# Mutations in a nanobody designed against a helix-turn-helix protein

Target, a helix-turn-helix DNA binding domain protein from unclassified Caudoviricetes: MSTAPELSYDEIAALVGVSADTIRTYQKRAVANRRAGAPRPTDLPEPRRRVGQSPLWDGDEISEWIKARENRALAAREASA

Starting nanobody, numbered sequentially along the chain: QVQLVESGGGLVQAGGSLRLSCAASGSVSNIVKMGWYRQAPGKQREVVATSYPFGIEIYADSVKGRFTISRDNDKNTVDLQMNNLKPEDTADYYCRAMRAKSGGRQKYYWGQGTQVTVSS

The predicted pose of the binder on its target:
Amino acid sequence: MSTAPELSYDEIAALVGVSADTIRTYQKRAVANRRAGAPRPTDLPEPRRRVGQSPLWDGDEISEWIKARENRALAAREASA
Amino acid sequence: QVQLVESGGGLVQAGGSLRLSCAASGSVSNIVKMGWYRQAPGKQREVVATSYPFGIEIYADSVKGRFTISRDNDKNTVDLQMNNLKPEDTADYYCRAMRAKSGGRQKYYWGQGTQVTVSS
């Protein structure tokens, strides 16, 4: 069991600097990819659990997703230089 | 309009410690995250450690357990305590901040960098 905090849509949005609606879009895409048997490395990870209707994500999994996203952004900037 | 000023770099023997500090000034009210990156000669710049909201701190695997990031939001500083330094840690170290702007846009700021050299 992870000791990392659990994160909501709004908290993930704040971490990456986008809107909560953008995170909802990422979630829809990730769910669709998993249902199709074709998960992508760039997909938002599965939520850990729900509180009512609100999904919560494991902070360690989100941290790894953020790290990968940042590394891709850095690589893209270096390639265009 | 954010200025970042790094300090604390230098030459240190392997096994030693250094503390890097970065002070942000200017329009600092909406800084969302602050962190440290490094670039060794001939390599791509990589993230070392980033302090995020909600107590989230993300470290490169190569520095976990040796480096500790700390952030003071009242002073708008971010420090990197580097312990048990290795020659592989030799690089230019850069402070970076991300500021949220109105309309959901992001603005990134870089410091000028501070050199860390770890001799064996």

All structures and outcomes were computed predictions, with no laboratory measurement behind them.

## 1. F54->L and Y108->D

The first mutant combined F54->L in the binder's CDR2 with Y108->D in CDR3. The starting design, which served as the baseline, had no reliable pose, so neither old residue had assignable contacts. The variant brought no predicted gain or loss in binding and was not retained. Its pose was also uncertain, so the tie said little about either position.

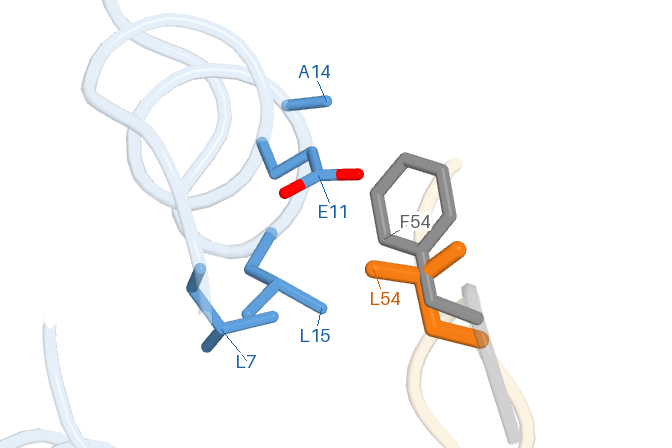
Binder mutation F54->L with target L7, E11, A14 and L15; in all close-ups the old side chain is gray, the new one orange and target residues blue. Here and below, any dashes link polar atoms that lie close in one sampled model; the description keeps to bonds found in a majority of the models.

## 2. K33->R and G104->D

K33->R kept a positive charge in CDR1, while G104->D added a negative one to CDR3. The contacts of both original residues were unknown. When the pair was tested, modelled binding held about steady and the baseline stood. This mutant could not be placed reliably on the target either.

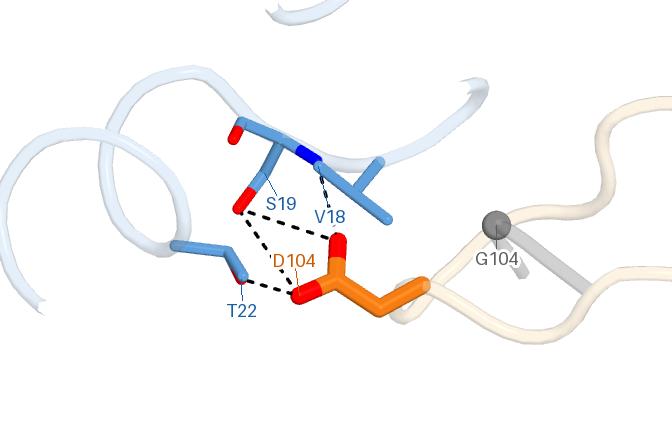
Binder mutation G104->D with target V18, S19 and T22.

## 3. P53->I

P53->I replaced a CDR2 proline, which had no established partner, with a branched hydrophobic residue. The predictions suggested no real difference in affinity, and the mutation was set aside. Freeing the backbone from the proline ring was not enough to define a pose.

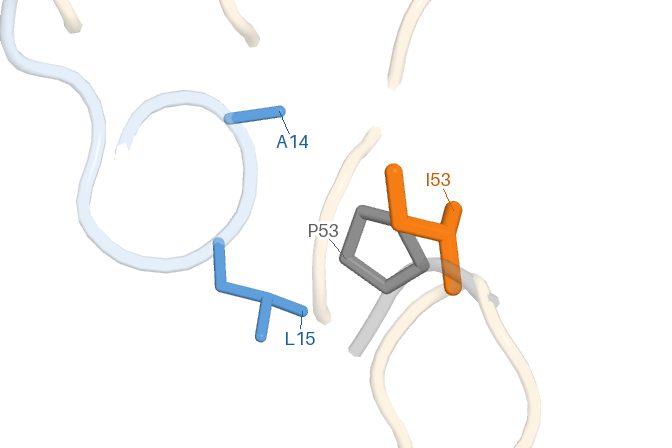
Binder mutation P53->I with target A14 and L15.

## 4. I56->A

I56->A shortened a hydrophobic CDR2 side chain whose contacts were likewise undefined. Predicted binding went down, and I56 stayed. Useful nonpolar surface may have been lost, but neither design had a pose firm enough to show it.

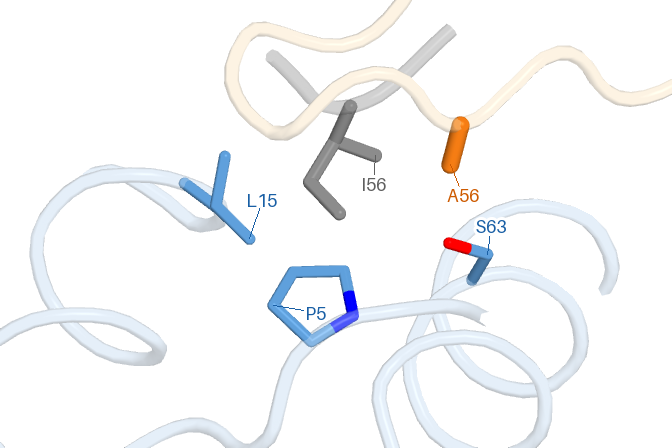
Binder mutation I56->A with target P5, L15 and S63.

## 5. Y52->Q

Y52->Q exchanged a CDR2 aromatic residue of unknown contacts for a slimmer, flexible amide. Computed binding rose sharply, and this mutant became the baseline.

A credible pose emerged, with binder Q52 resting against L15 in a target helix. The tyrosine ring may have been too bulky to let CDR2 settle there, although no reliable earlier pose was available for comparison.

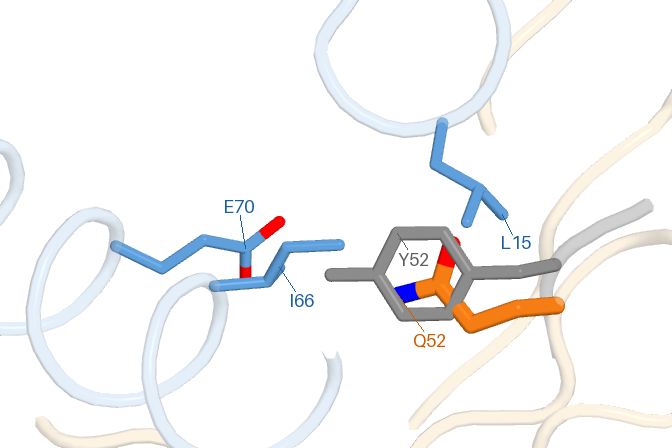
Binder mutation Y52->Q with target L15, I66 and E70.

## 6. K33->G

K33->G removed a CDR1 side chain that hydrogen-bonded to the backbone of target L15. The variant was predicted to bind better and was carried forward with Q52.

G33 made no persistent contact with the target, so the contacts did not explain the gain. Glycine may have given the surrounding loops room or flexibility that was worth more, in this setting, than the lysine's bond.

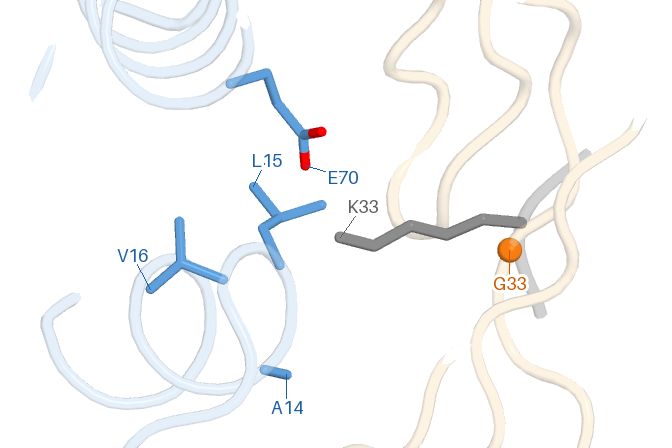
Binder mutation K33->G with target A14, L15, V16 and E70.

## 7. I56->T, I58->L and G104->M

This mutant carried I56->T and I58->L in CDR2 and G104->M in CDR3. Binder I56 had lain against target P5 and L15, and I58 against S63, I66 and K67. G104 had formed a backbone-to-backbone hydrogen bond with target V18. With all three in place, modelled binding dropped steeply, and the baseline was unchanged.

The pose became uncertain again. A smaller, more polar threonine plausibly suited the nonpolar P5 and L15 poorly, echoing the alanine result, but the effects of the three mutations could not be separated.

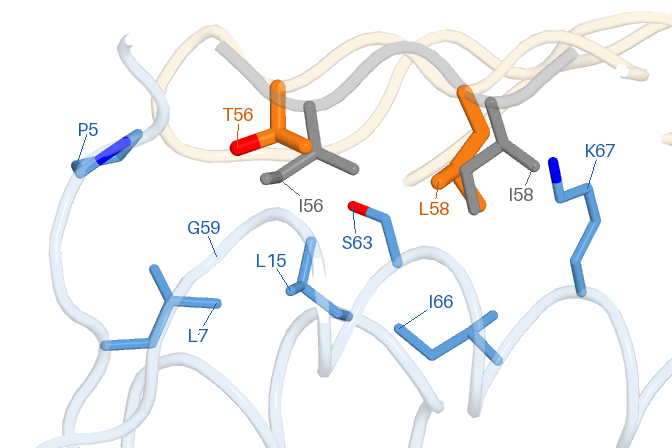
Binder mutations I58->L and I56->T with target P5, L7, L15, G59, S63, I66 and K67.

## 8. F54->L, I58->V and Q106->V

F54->L and I58->V trimmed two CDR2 side chains, and Q106->V removed an amide from CDR3. Binder F54 had covered target E11, A14 and L15, while I58 met S63, I66 and K67. Q106 had touched target G17 and hydrogen-bonded to the A14 backbone. The predictions pointed to a large loss in affinity, and the mutant was discarded.

No dependable pose remained. Reduced packing in CDR2 was a possible cause, though no single mutation could be blamed.

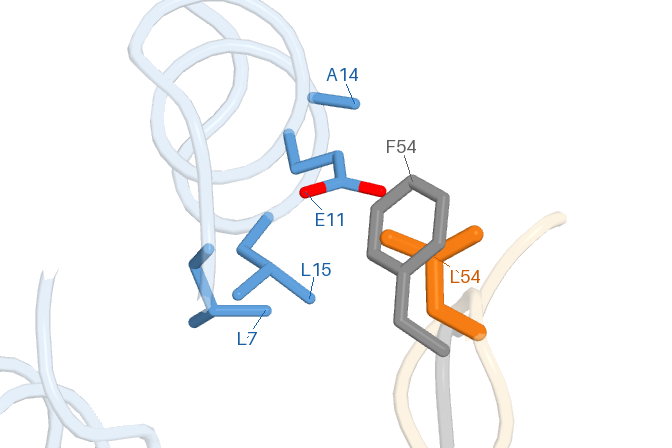
Binder mutation F54->L with target L7, E11, A14 and L15.

## 9. G33->R

G33->R placed a long, positive side chain in CDR1, where glycine had no lasting target contact. Predicted binding fell sharply, and G33 was kept.

Binder R33 hydrogen-bonded to the backbone of target L15 and formed a salt bridge with E70, but binder Q106 lost its bond to the A14 backbone. Fitting the arginine into this particular baseline may have disturbed CDR3. Attractive new contacts did not guarantee a better interface overall.

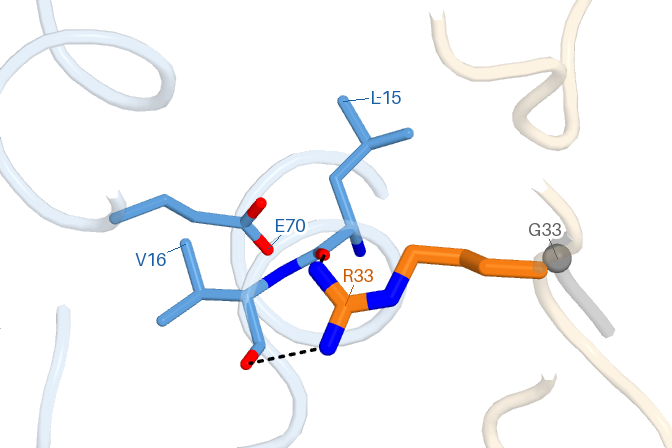
Binder mutation G33->R with target L15, V16 and E70.

## 10. R96->Y

R96->Y removed the charge from a CDR3 residue that formed a salt bridge with target E70. Computed binding went down by a wide margin, so R96 stayed.

Y96 lay against E70 and hydrogen-bonded to it, and binder V32, V47 and M98 gained packing on target L15, N71 and V16, respectively. However, the binder's framework lost hydrogen bonds from Y37 to E70 and from Q39 to E78, along with the contact of Q44 with A75. A neutral hydroxyl was probably a poor substitute for the charge pair, and the framework appeared to shift along the target helix.

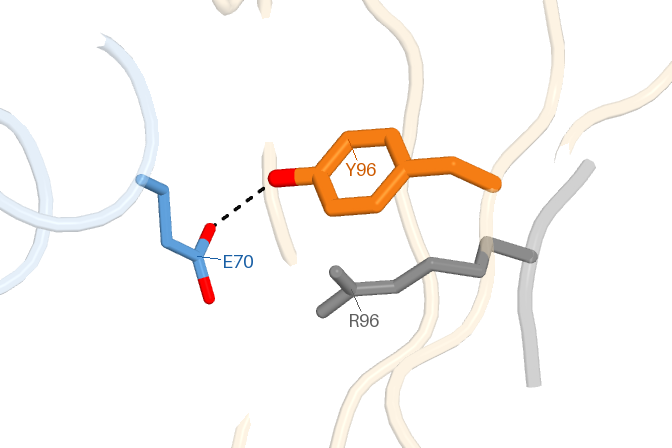
Binder mutation R96->Y with target E70.

## 11. F54->S

F54->S put a small polar residue in place of the CDR2 ring that covered target E11, A14 and L15. The variant was predicted to bind far worse and was dropped.

It no longer had a well-defined pose. Because this mutation came alone, it implicated F54 directly. Serine presumably could not cover the nonpolar face of the helix as the broad ring had.

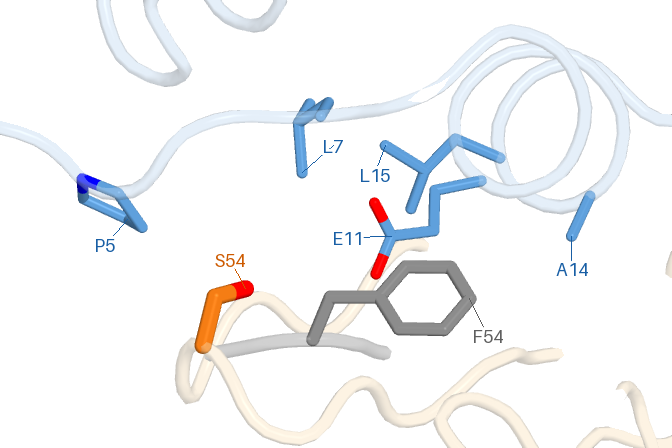
Binder mutation F54->S with target P5, L7, E11, A14 and L15.

## 12. I56->F

I56->F enlarged the CDR2 residue that sat against target P5 and L15. On this change, modelled binding dropped heavily, and the baseline kept its isoleucine.

F56 reached target L7, L15, G59 and S63 but no longer met P5. Binder P53 also lost its packing on L15, and Q106 its bond to the A14 backbone. The ring may have displaced its neighbours. Since alanine had also fared worse, the site seemed to favor a particular size and shape.

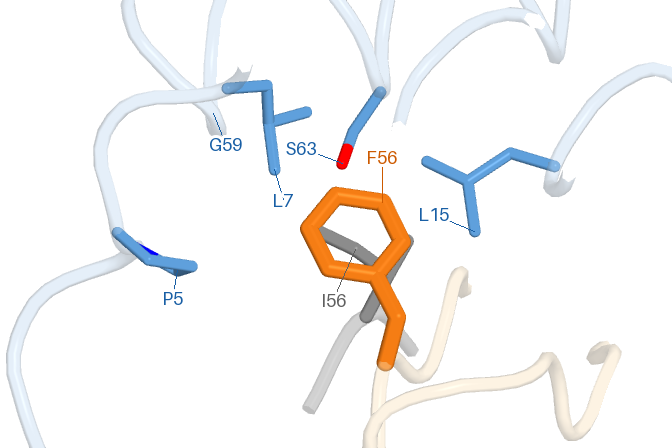
Binder mutation I56->F with target P5, L7, L15, G59 and S63.

## 13. P53->I, Y59->W and Q106->V

P53->I and Y59->W in CDR2 were combined with Q106->V in CDR3. Binder P53 had rested on target L15, and the Y59 backbone had hydrogen-bonded to K67. Q106 had contacted G17 and bonded to the A14 backbone. The predictions indicated a gain in affinity, and all three mutations entered the baseline.

I53 only grazed A14 and L15, W59 kept the backbone bond to K67, and V106 stayed against G17 without the A14 bond. Elsewhere, the binder's E57 backbone gained a hydrogen bond to target S63, and M98 came to rest on V16. The benefit may have come from a reseating of both loops, and no one mutation could be credited. The A14 bond was evidently dispensable here, so its loss alone was unlikely to explain the earlier declines.

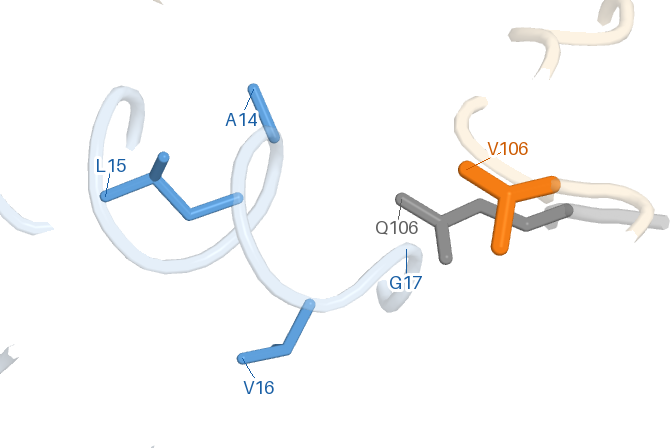
Binder mutation Q106->V with target A14, L15, V16 and G17.

## 14. F54->L and I56->L

F54->L and I56->L kept both CDR2 positions hydrophobic but altered their shapes. F54 had contacted target E11, A14 and L15, and I56 in this baseline met P5, L7, L15 and G59. Predicted binding declined steeply, and neither mutation was retained.

L54 kept only E11, and L56 only L15. Binder I53 gained packing on L15, but E57 lost its backbone bond to S63. Hydrophobicity alone thus appeared insufficient for this pair. The earlier tie involving F54->L had arisen before there was a defined interface to disrupt.

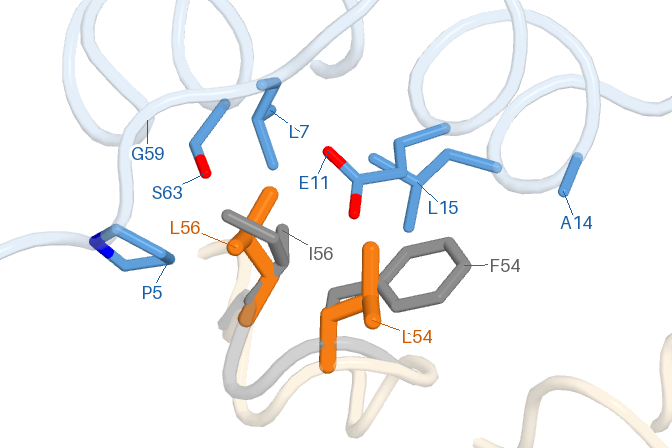
Binder mutations I56->L and F54->L with target P5, L7, E11, A14, L15, G59 and S63.

## 15. E57->L, I58->L and G104->M

E57->L and I58->L in CDR2 accompanied G104->M in CDR3. The E57 backbone had bonded to target S63, I58 had lain against S63, I66 and K67, and G104 had just brushed G17 and V18. Computed binding fell a long way, leaving the baseline as it was.

L57 lost the bond and scarcely reached S63, while L58 kept S63 and I66 but not K67. M104 remained peripheral, and binder I53 gained packing on A14. CDR2 may have loosened from the helix bearing S63, though the responsible mutation was not isolated.

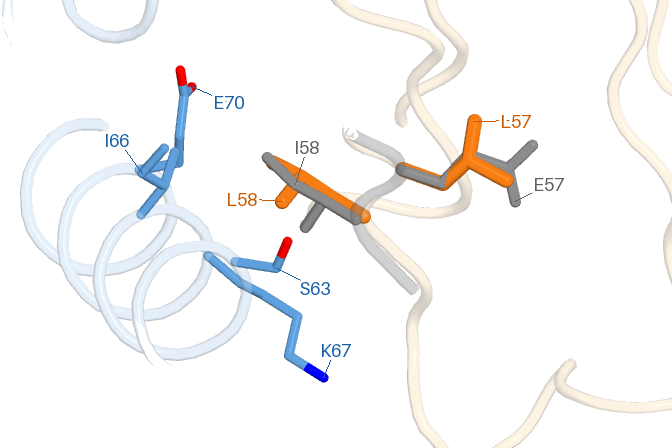
Binder mutations I58->L and E57->L with target S63, I66, K67 and E70.

## 16. G33->R and I58->S

G33->R in CDR1 was paired with I58->S in CDR2. G33 had no stable target contact, whereas I58 packed against target S63, I66 and K67. The variant was predicted to bind better and became the baseline.

R33 again bonded to the L15 backbone and formed a salt bridge with E70, now also lying against that residue. S58 hydrogen-bonded to both the backbone and the side chain of target S63. Binder V32, Y37 and V47 gained packing on L15, E70 and N71, respectively.

Arginine alone had been strongly unfavorable in an earlier baseline, so its value appeared to depend on context. The smaller serine may have let the binder settle in a way that accommodated it, but the intervening mutations at 53, 59 and 106 could also have contributed.

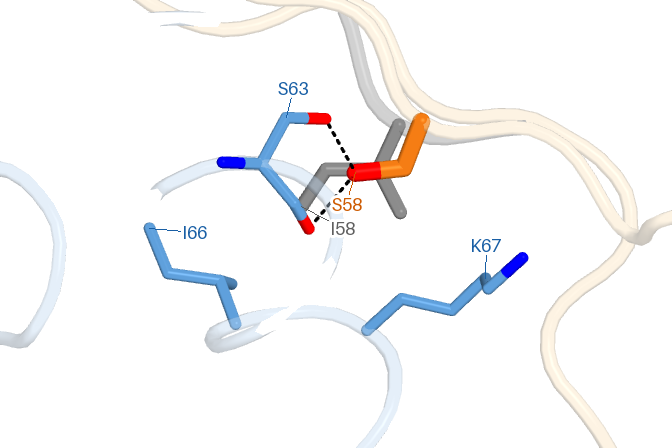
Binder mutation I58->S with target S63, I66 and K67.

## The best design and the target's preferences

Mutant 16 was the best design overall, with a confidently modelled interface and predicted binding far better than at the start. It differed from the starting nanobody by K33->R, Y52->Q, P53->I, I58->S, Y59->W and Q106->V.

Final sequence: QVQLVESGGGLVQAGGSLRLSCAASGSVSNIVRMGWYRQAPGKQREVVATSQIFGIESWADSVKGRFTISRDNDKNTVDLQMNNLKPEDTADYYCRAMRAKSGGRVKYYWGQGTQVTVSS

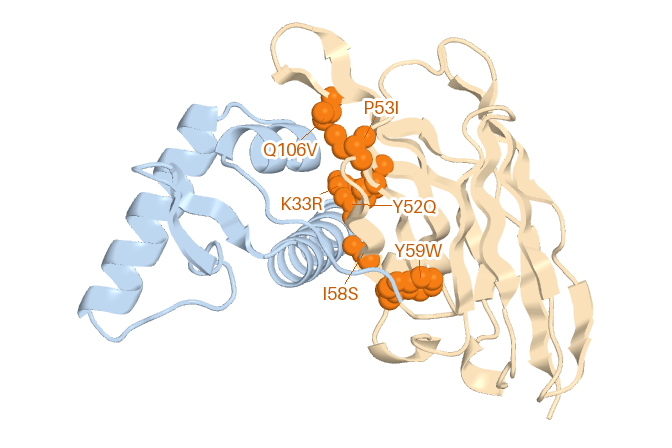
The whole final complex, with the target in pale blue, the binder in pale orange and side chains that differ from the start as orange spheres.

The predictions favored close-fitting cover of the largely nonpolar patch around target L15, including P5, L7 and A14. Binder F54 and I56 were central, calling for an aromatic ring at 54 and a medium-sized, beta-branched hydrophobe at 56. V32, Q52 and I53 also met L15, with glutamine strongly preferred to tyrosine at 52. Binder M98 and V106 extended the cover to target V16 and G17.

Along the helix from S63 to A75, the favored design relied more on polar partners. Target E70 paired with the positive R96 and R33 and accepted a hydrogen bond from Y37. Target S63 bonded to the small hydroxyl residue S58 and the E57 backbone, and K67 to the W59 backbone. In the framework, binder D61 and K64 formed salt bridges with target K67 and E64, although each also lay near a like charge. Framework V47, W110 and Q44 rested on target N71, L74 and A75, respectively.

The predictions argued against serine at binder position 54, alanine or phenylalanine at 56, leucines at both together, and replacing R96 with tyrosine. Leucine or valine at 58 and methionine at 104 appeared only in unfavorable combinations, so the evidence against them was weaker. Arginine at 33 was disfavored when added alone and favored only alongside S58 in the later baseline.